# Reading a Toxin Surface: A Nanobody Against a PemK/MazF-Family Protein

## The target and its site

The target is a type II toxin-antitoxin system toxin of the PemK/MazF family, from the Terrabacteria group; the sequence shown may be one domain of it. Toxins of this family typically act by cutting RNA.

Target sequence: MKPSDIVLIRFPQADLKSGKLRPALIIAISPSRHRDLLLALISSRLHQATLGFDKIINTSDSDYITTGLKVASLIRLGRLTSVESSVINARLANISPERLIRIKNLLINWLRK

The binder is a nanobody, a single antibody domain that usually makes contact through three loops, CDR1, CDR2 and CDR3. Residues are numbered sequentially along each chain.

Starting binder sequence: QVQLQESGGGLVQAGGSLRLSCAASGSTEGVNLYGWYRQAPGKQRELLASINRGGGTSYADSVKDRFTISRDNAKNTVYLQINSLKPEDTAVYYCNSVFLLPSLSVDEYWGQGTQVTVSS

Here is the predicted structure of the unmutated complex.
């Protein structure tokens, strides 16, 4: 598992055992011993994008095919979660290194506000 | 819809090997991921290996040095080679397929399982 991977995760309500599988992007790996993964959810609901903040992957983008996504998709940069790698169900695909850099820059700018 | 049928299980002595097969039929063109799981009695089902549409593979740490997932696209079949078997590997082995829908919800389809029994 590495930053840029698109993974499937069960987002549980109360206990990680009962949630539905959803796609998420690995943004970063914690430097701590636990090496938790920082994830952003991926959604098809593009109208929920925060202007100038959330990142949209369009079907015309050069890295779209490598994502395995079936539709233009929103990377929810305001919906981050930190998880142990054991809760990752599978790795589907990945985004480009260039897109990961742009996403990290957006997050850095947000945190400085 | 996708239908999955596992085969290749059976009784084997410790140290032995089996190749499990998962034949996929139906609307297989859009499948994003195939996976192999196992479940021993009284335990939770655990993911062992997965293979994505691009051929990328992932393995659970407990099996990564002994198990190999592969597929034959012409036959619509996914394989799990399981080597150096131990009695602890005794379980029902399940194949799973994953579709990512345009809504980005996930449809999962499961086979009925194949029993692997490892004698000491």
């Amino acid at each position: 598992m590495k930053p840029s991977d698109i993974v499937l995760i069960r987002f549980p309500q109360a206990d990680l055992k009962s949630g539905k599988l959803r796609p998420a992007l690995i943004i970063a790996i914690s430097p701590s011993r636990h090496r938790d993964l920082l994830l952003a959810l991926i959604s098809s609901r593009l109208h929920q994008a925060t202007l100038g903040f959330d990142k949209i992957i369009n079907t015309s983008d050069s890295d779209y095919i490598t994502t395995g996504l079936k539709v233009a998709s929103l990377i929810r940069l305001g919906r981050l979660t930190s998880v142990e790698s054991s809760v990752i169900n599978a790795r589907l695909a990945n985004i480009s290194p260039e897109r990961l850099i742009r996403i990290k820059n957006l997050l850095i700018n947000w945190l400085r506000k | 819809q996708v239908q999955l049928q596992e085969s290749g299980g059976g009784l084997v002595q410790a140290g032995g090997s089996l190749r499990l097969s998962c034949a996929a039929s139906g609307s297989t063109e859009g499948v994003n991921l195939y996976g192999w799981y196992r479940q021993a009695p009284g335990k939770q089902r655990e993911l062992l290996a997965s293979i994505n549409r691009g051929g990328g593979t992932s393995y659970a740490d407990s099996v990564k040095d002994r198990f190999t997932i592969s597929r034959d696209n012409a036959k619509n079949t996914v394989y799990l080679q399981i080597n150096s078997l131990k009695p602890e590997d005794t379980a029902v082995y399940y194949c799973n397929s994953v579709f990512l829908l345009p809504s980005l919800s996930v449809d999962e389809y499961w086979g009925q399982g194949t029993q692997v029994t490892v004698s000491s």

The target site mixes two kinds of surface. Leu8, Leu21, Pro23, Ile42, Leu69, Val71 and Leu92 offer greasy area, while Arg10, Lys20, Lys70 and Arg91 bring positive charge. Ser43, Ser44 and Asn89 add polar groups, and exposed backbone offers further hydrogen-bonding sites.

All structures and outcomes here are computed, not measured in an experiment. Each round tests one or more substitutions on the incumbent, the best design so far.

## CDR3, beside Arg10, Leu21 and Pro23

Round 1. Problem: Binder residue 108 lies near the end of CDR3 and is a negatively charged glutamate. What does Glu108Trp do, trading that charge for a large aromatic ring?

Solution: Glu108Trp scores level with the incumbent, which stays. Glu108 makes a salt bridge with target Arg10 and packs against target Leu21; Trp108 keeps only the Leu21 contact. Binder Tyr37 and Leu47 also lose contacts with target Asn89, and binder Leu104 loses Val71. These losses alone would suggest a drop, so the contacts don't explain the result; the ring's greasy surface may compensate.

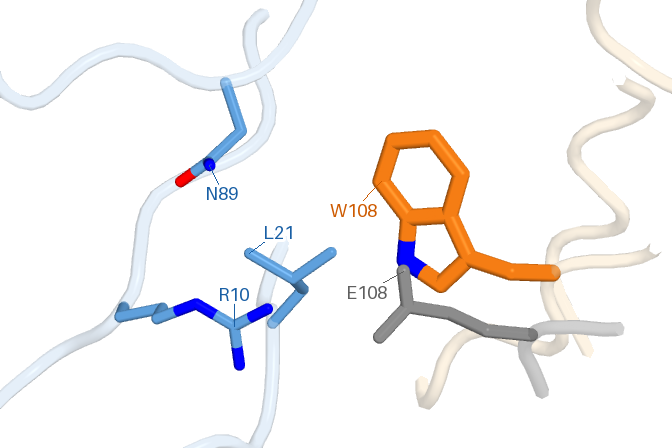
Close-up of Glu108Trp with target residues Arg10, Leu21 and Asn89; the old side chain is gray, the new one orange and the target's residues blue. Dashes in these pictures mark polar contacts in a single prediction; the text counts only contacts that most of the models share.

Round 2. Problem: Leu100 sits in the middle of CDR3. What follows from Leu100Trp, which keeps the side chain greasy but makes it much larger?

Solution: Leu100Trp is predicted to weaken binding by a large margin, and the incumbent stays. Leu100 packs against target Pro23 and Leu69, and its backbone hydrogen-bonds to Lys70. The placement of Trp100 is too uncertain to read any contacts from. A likely reason is size: the site may have no room for so bulky a ring.

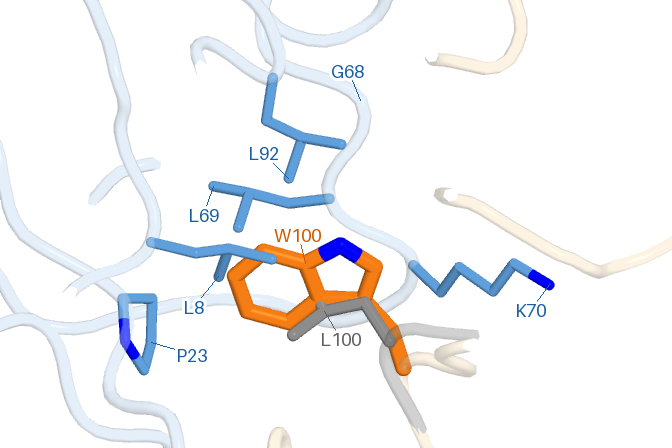
Close-up of Leu100Trp with target residues Leu8, Pro23, Gly68, Leu69, Lys70 and Leu92.

## Around Lys70 and Ser44

Round 3. Problem: Asn32 is in CDR1 and Arg53 in CDR2. How does the pair Asn32Gly/Arg53Lys fare, with one side chain removed and the other exchanged for a different positive one?

Solution: Predicted binding is weaker with Asn32Gly/Arg53Lys, so the incumbent stays. Asn32 hydrogen-bonds to Lys70 and to the backbone of Gly68, and packs against Leu92. Arg53 sits near Lys70, positive beside positive. Neither new residue is placed with confidence. Glycine has no side chain to replace the contacts of Asn32, which may be the cause, but this round can't separate the two changes.

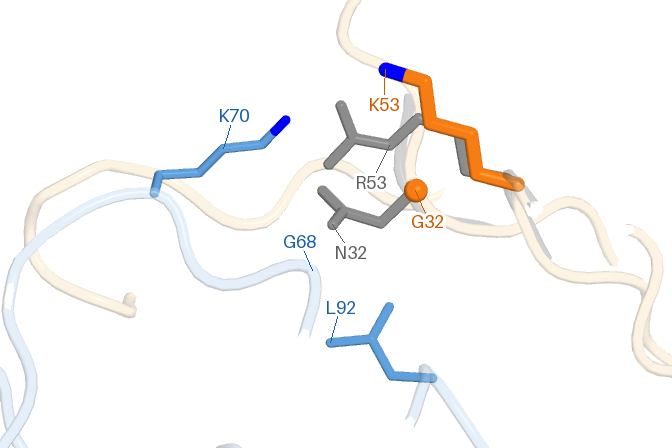
Close-up of Asn32Gly/Arg53Lys with target residues Gly68, Lys70 and Leu92.

Round 4. Problem: Ser103 is a small polar residue in CDR3. What happens with Ser103Tyr, which puts a large aromatic side chain there?

Solution: Ser103Tyr scores below the incumbent, which is kept. The backbone of Ser103 hydrogen-bonds to target Ser44. The model doesn't settle on a position for Tyr103, so the fate of that bond is unclear. The added bulk may disturb a close approach of the two chains.

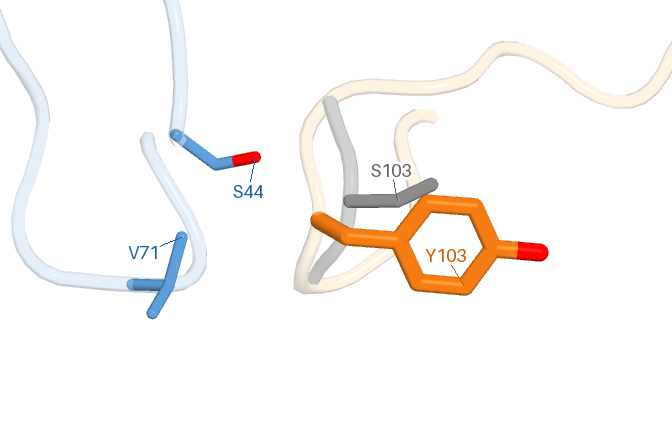
Close-up of Ser103Tyr with target residues Ser44 and Val71.

Round 5. Problem: Gly30 is in CDR1 and Val98 in CDR3. What is the joint effect of Gly30Trp/Val98Met, two enlargements at separate points?

Solution: There is next to no change in score with Gly30Trp/Val98Met, and the incumbent remains. Residue 30 hydrogen-bonds to Lys70 through its backbone both before and after. At position 98, valine packs against Leu8 and methionine against Leu21, one greasy contact exchanged for another, which may be why little shifts. Tyr37 and Leu47 lose their contacts with Asn89.

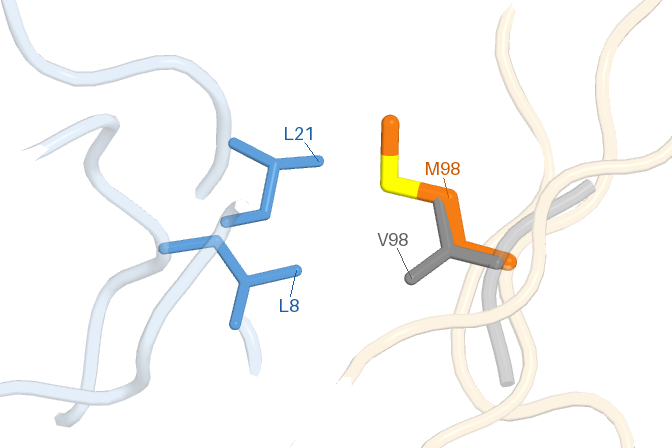
Close-up of Val98Met with target residues Leu8 and Leu21.

Round 6. Problem: What does Asn32Ser/Gly55Asp do, with a shorter polar side chain in CDR1 and a new negative charge in CDR2?

Solution: Asn32Ser/Gly55Asp is predicted to bind about as well as the incumbent, which stays. Ser32 gives up both hydrogen bonds of Asn32 and keeps only slight contact with Lys70 and Leu92. Residue 55 has no lasting contact with the target in either form. The neutral hydrogen bonds of Asn32 may therefore be worth little, though a hidden benefit from Asp55 can't be excluded.

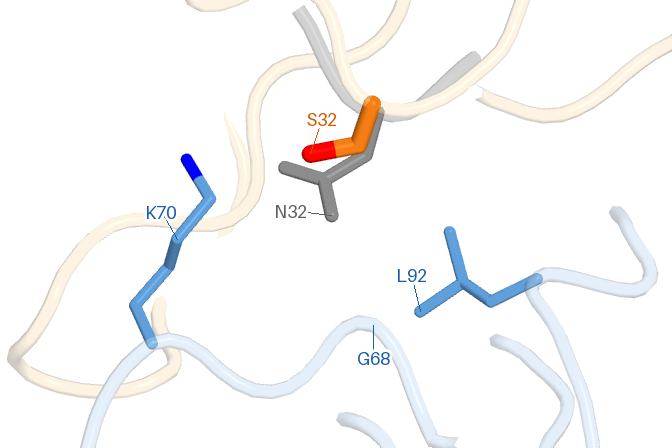
Close-up of Asn32Ser with target residues Gly68, Lys70 and Leu92.

## CDR2, near Arg91 and Lys70

Round 7. Problem: Gly56 is in CDR2, close to target Arg91. What does Gly56Thr change by adding a small polar side chain?

Solution: Gly56Thr leaves the score about where it was, and the incumbent holds. Glycine and threonine alike make only marginal contact with Arg91. Elsewhere, Leu33 gains packing against Leu92, while Tyr37 and Leu47 lose Asn89. With so little new contact at position 56, a flat result is plausible.

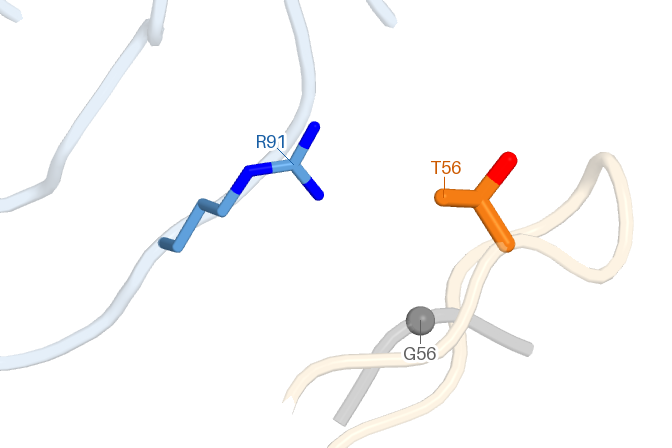
Close-up of Gly56Thr with target residue Arg91.

Round 8. Problem: How does Gly56Glu compare, placing a negative charge at the same point near a positive residue?

Solution: Gly56Glu also scores on a par with the incumbent, which stays. The new glutamate forms a salt bridge with Arg91, where glycine had only a glancing contact. Opposite charges attract, but pulling both groups out of water has a cost, which may cancel the gain here.

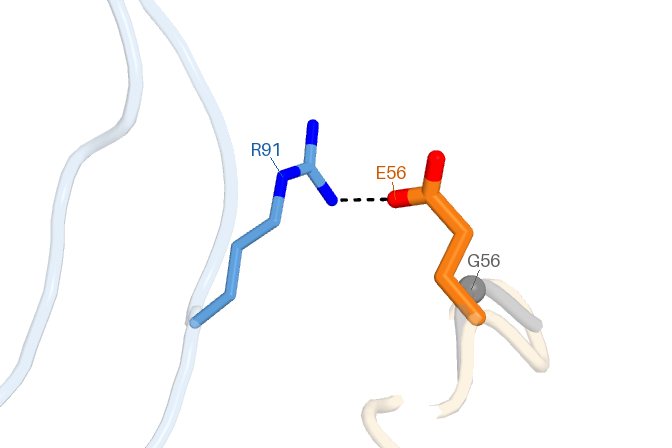
Close-up of Gly56Glu with target residue Arg91.

Round 9. Problem: What does Arg53Lys do on its own, keeping the positive charge in CDR2 but changing the side chain that carries it?

Solution: Predicted binding is essentially unchanged by Arg53Lys, and the incumbent stays. Arg53 lies close to the like-charged Lys70; Lys53 makes no steady contact with the target. Since this substitution is neutral alone, the drop in round 3 more likely traces to Asn32Gly, or to the two acting together.

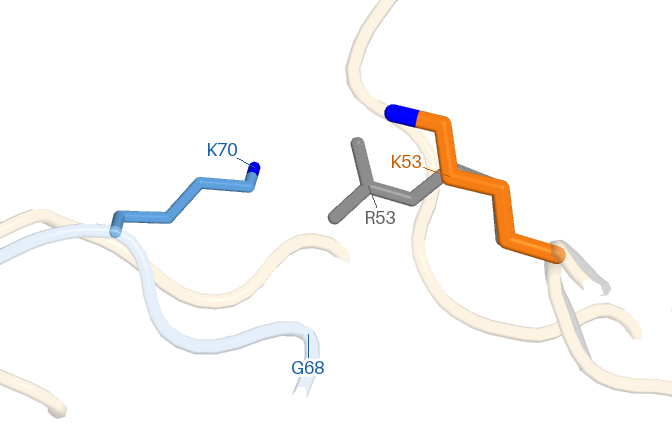
Close-up of Arg53Lys with target residues Gly68 and Lys70.

Round 10. Problem: What results from Gly56Leu, a greasy side chain at the position near Arg91?

Solution: Gly56Leu scores much the same as the incumbent, which is retained. Leu56 packs against Arg91, and so do Leu33 and Ser58. In return, Leu33 loses Ala90 and Leu47 loses Asn89. Gains and losses may roughly balance.

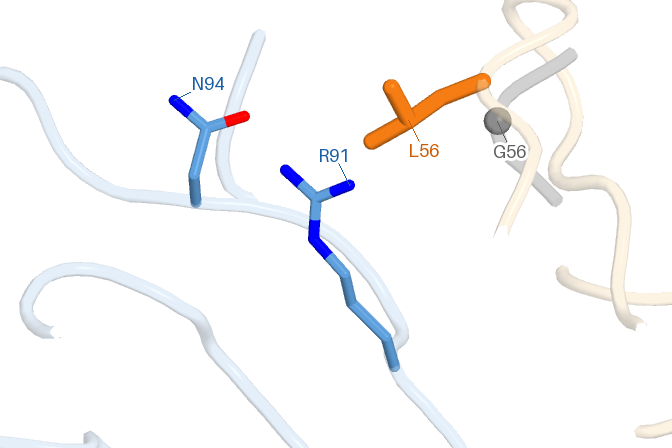
Close-up of Gly56Leu with target residues Arg91 and Asn94.

## CDR1 and CDR2, beside Ala90 and Arg91

Round 11. Problem: Leu33 is a greasy CDR1 residue. What does Leu33Ile do, changing the side chain's shape but not its size?

Solution: Leu33Ile neither raises nor lowers the score appreciably, so the incumbent stays. Leu33 packs against Ala90; Ile33 touches Ala90, Leu8 and Leu92. Meanwhile, Asn32 loses its hydrogen bond to the backbone of Gly68. The two side chains are equally greasy, which fits a level result.

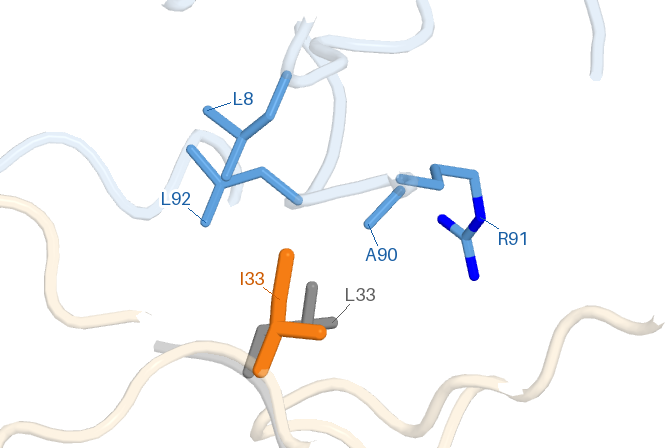
Close-up of Leu33Ile with target residues Leu8, Ala90, Arg91 and Leu92.

Round 12. Problem: Ser58 is in CDR2, near Arg91. What does Ser58Asp do, replacing a neutral polar side chain with a negative one?

Solution: Ser58Asp is predicted to strengthen binding and becomes the new incumbent. Ser58 has no steady contact with the target, whereas Asp58 packs against Arg91 and forms a salt bridge with it. Attraction between opposite charges is the likely reason, though Glu56 showed that a salt bridge to Arg91 doesn't always pay. Leu33 shifts from Ala90 to Leu92, and Tyr37 and Leu47 lose their Asn89 contacts without spoiling the gain.

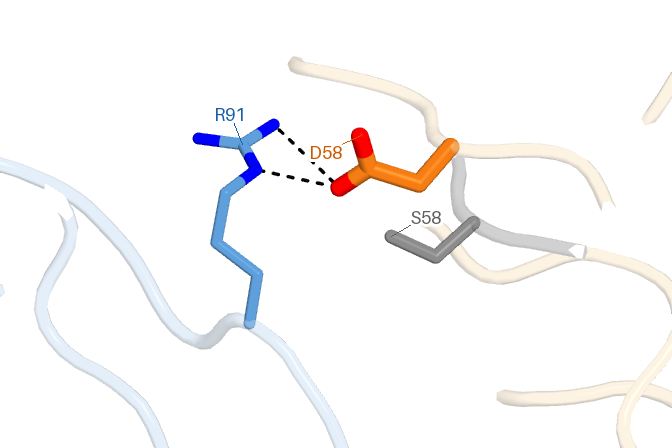
Close-up of Ser58Asp with target residue Arg91.

## CDR3 by Leu21, and CDR1 by Lys70

Round 13. Problem: Pro102 and Val106 both belong to CDR3. With Ser58Asp in place, what does Pro102Glu/Val106Thr do, adding a negative charge at one point and a hydroxyl group at the other?

Solution: Pro102Glu/Val106Thr scores above the incumbent and takes its place. Val106 packs against Leu8 and Leu21; Thr106 keeps Leu21 and adds a side-chain hydrogen bond to that residue's backbone. Residue 102 only brushes Ser44, Lys70 and Val71, before and after. The new hydrogen bond may help, as may a negative charge near Lys70, but the two were not tested apart. Tyr37 gains a hydrogen bond to Arg10 and Leu47 regains Asn89, while Gly30 and Asn32 lose their hydrogen bonds.

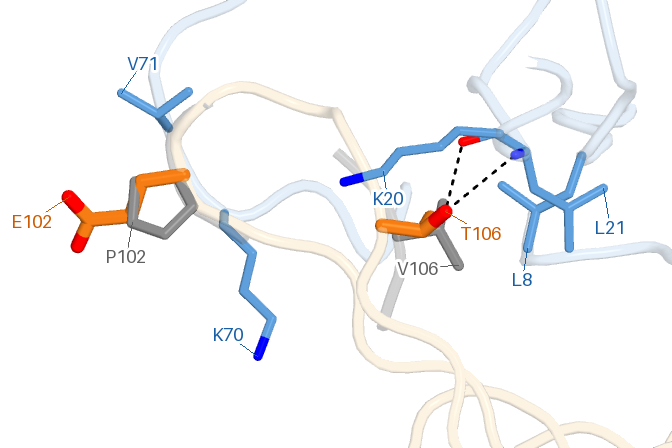
Close-up of Val106Thr/Pro102Glu with target residues Leu8, Lys20, Leu21, Lys70 and Val71.

Round 14. Problem: In the new incumbent, what does Asn32Asp do, giving the CDR1 residue a negative charge at nearly the same size?

Solution: With Asn32Asp, predicted binding is stronger, and the substitution is carried forward. Asn32 now only packs against Leu92; Asp32 instead forms a salt bridge with Lys70. A negative side chain facing a positive one is the probable reason, and it fits the flat result for neutral serine in round 6.

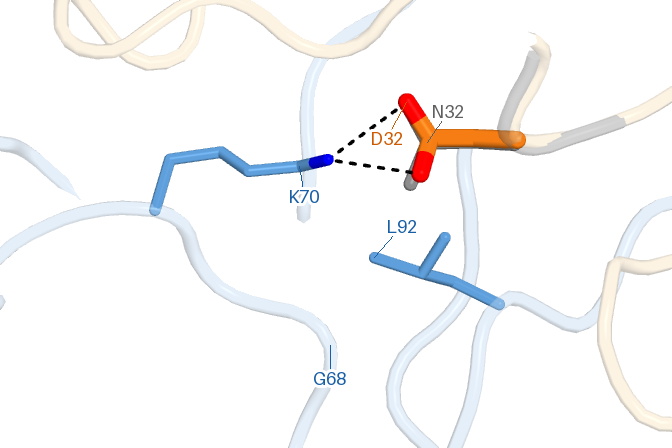
Close-up of Asn32Asp with target residues Gly68, Lys70 and Leu92.

## CDR3 over Pro23, and CDR2 by Asn89

Round 15. Problem: Leu104 is a greasy residue in CDR3. What does Leu104Glu do by putting a charge there?

Solution: Leu104Glu is predicted to weaken binding, so the incumbent stays. Leu104 packs against Pro23, Ile42, Ser43, Ser44, Leu69 and Val71. Glu104 gains hydrogen bonds to Ser43 and the backbone of Ser44 and a salt bridge with Arg45, but gives up the greasy contacts; Ser103 also loses its backbone bond to Ser44. The new polar contacts probably don't repay the lost greasy packing.

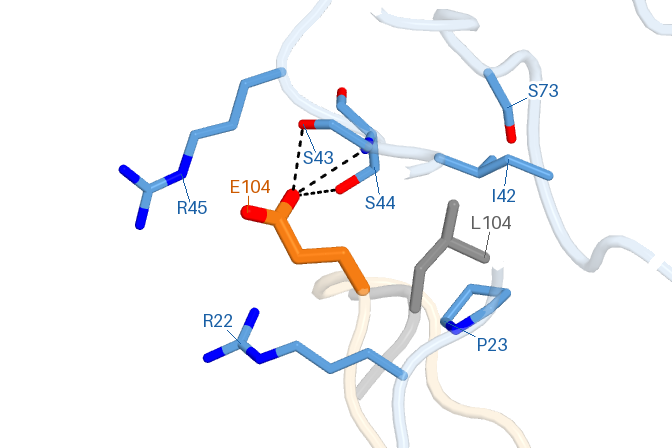
Close-up of Leu104Glu with target residues Arg22, Pro23, Ile42, Ser43, Ser44, Arg45 and Ser73.

Round 16. Problem: What does Leu100Phe do, with an aromatic ring smaller than tryptophan's at the middle of CDR3?

Solution: Leu100Phe scores far below the incumbent, which is kept. Leu100 packs against Pro23, Leu69 and Lys70; Phe100 touches Leu8, Pro23, Lys70 and Leu92. Contacts to Lys20 and Val71 appear elsewhere in CDR3, while CDR2 loses hydrogen bonds from Ser50 and Thr57 and the packing of Asp58 against Asn89. The contact list doesn't account for so large a drop, but with tryptophan also failing, aromatic rings seem to fit poorly here.

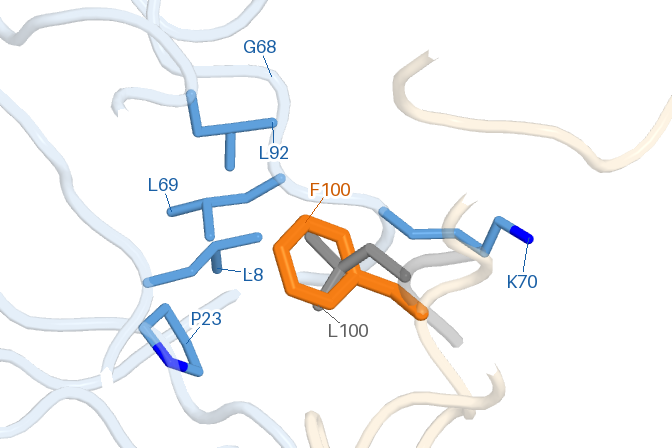
Close-up of Leu100Phe with target residues Leu8, Pro23, Gly68, Leu69, Lys70 and Leu92.

Round 17. Problem: Ser50 and Asn52 are polar residues in CDR2. What does Ser50Gly/Asn52Arg do, removing one side chain and making the other long and positive?

Solution: Ser50Gly/Asn52Arg scores below the incumbent, which stays. Ser50 hydrogen-bonds to the backbone of Asn89, and Gly50 can't replace that. Arg52 keeps the bond of Asn52 to the backbone of Arg91 and packs against Arg91 and Leu92, but brings positive charge close to Arg91. Either the lost bond or the repulsion could be to blame. Tyr37 also loses its bond to Arg10.

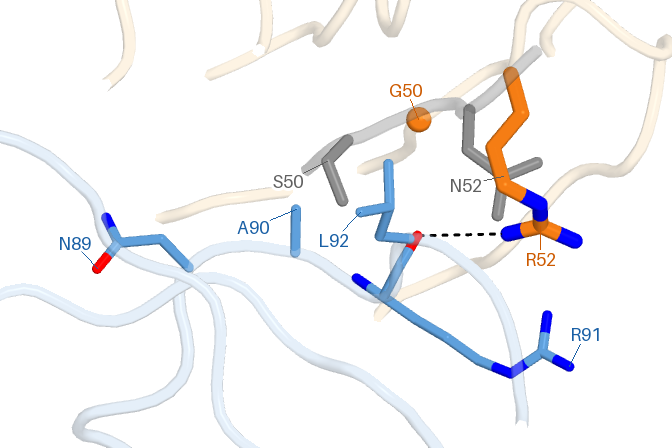
Close-up of Asn52Arg/Ser50Gly with target residues Asn89, Ala90, Arg91 and Leu92.

## The design that stands

The best design carries Asn32Asp, Ser58Asp, Pro102Glu and Val106Thr, and scores far above the starting binder.

Final binder sequence: QVQLQESGGGLVQAGGSLRLSCAASGSTEGVDLYGWYRQAPGKQRELLASINRGGGTDYADSVKDRFTISRDNAKNTVYLQINSLKPEDTAVYYCNSVFLLESLSTDEYWGQGTQVTVSS

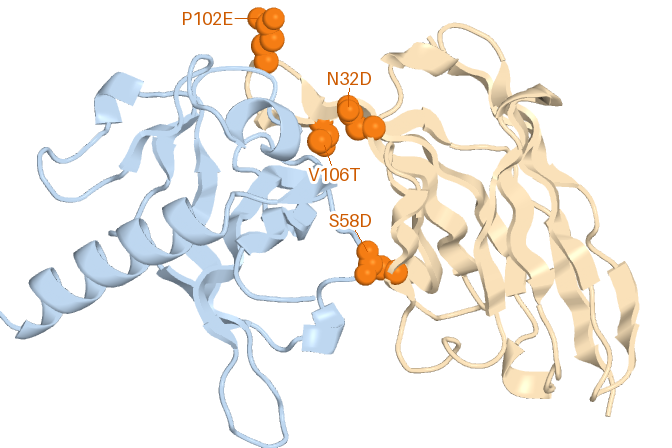
The whole final complex, with the target pale blue, the binder pale orange and the side chains that differ from the start shown as orange spheres.

## What this target wants from a binder

The predictions favor a greasy CDR3 core flanked by negative charge. Leucine at 100 and 104 carries the core, over Pro23, Leu69 and their neighbours. Tryptophan and phenylalanine at 100 are both predicted to be costly, as is a charge at 104. At 103, small serine is favored over tyrosine.

Around that core, aspartate at 32 suits Lys70 and aspartate at 58 suits Arg91. Position matters as much as charge: glutamate at 56 also reaches Arg91 without a predicted gain. Glu108 pairs with Arg10, yet tryptophan scored level there, so that charge looks useful rather than essential. Threonine at 106 with glutamate at 102 is favored as a pair, with the credit unresolved.

In CDR2, it seems wise to keep Ser50 and Asn52, which hydrogen-bond to the target's backbone, and to avoid adding positive charge beside Arg91, although those two changes were only tried together. Positions 33, 53 and 56 tolerated the substitutions tried there singly, so they offer freedom more than leverage. The broader lesson is to match each side chain to its surroundings, because a new contact alone doesn't ensure a better predicted binder.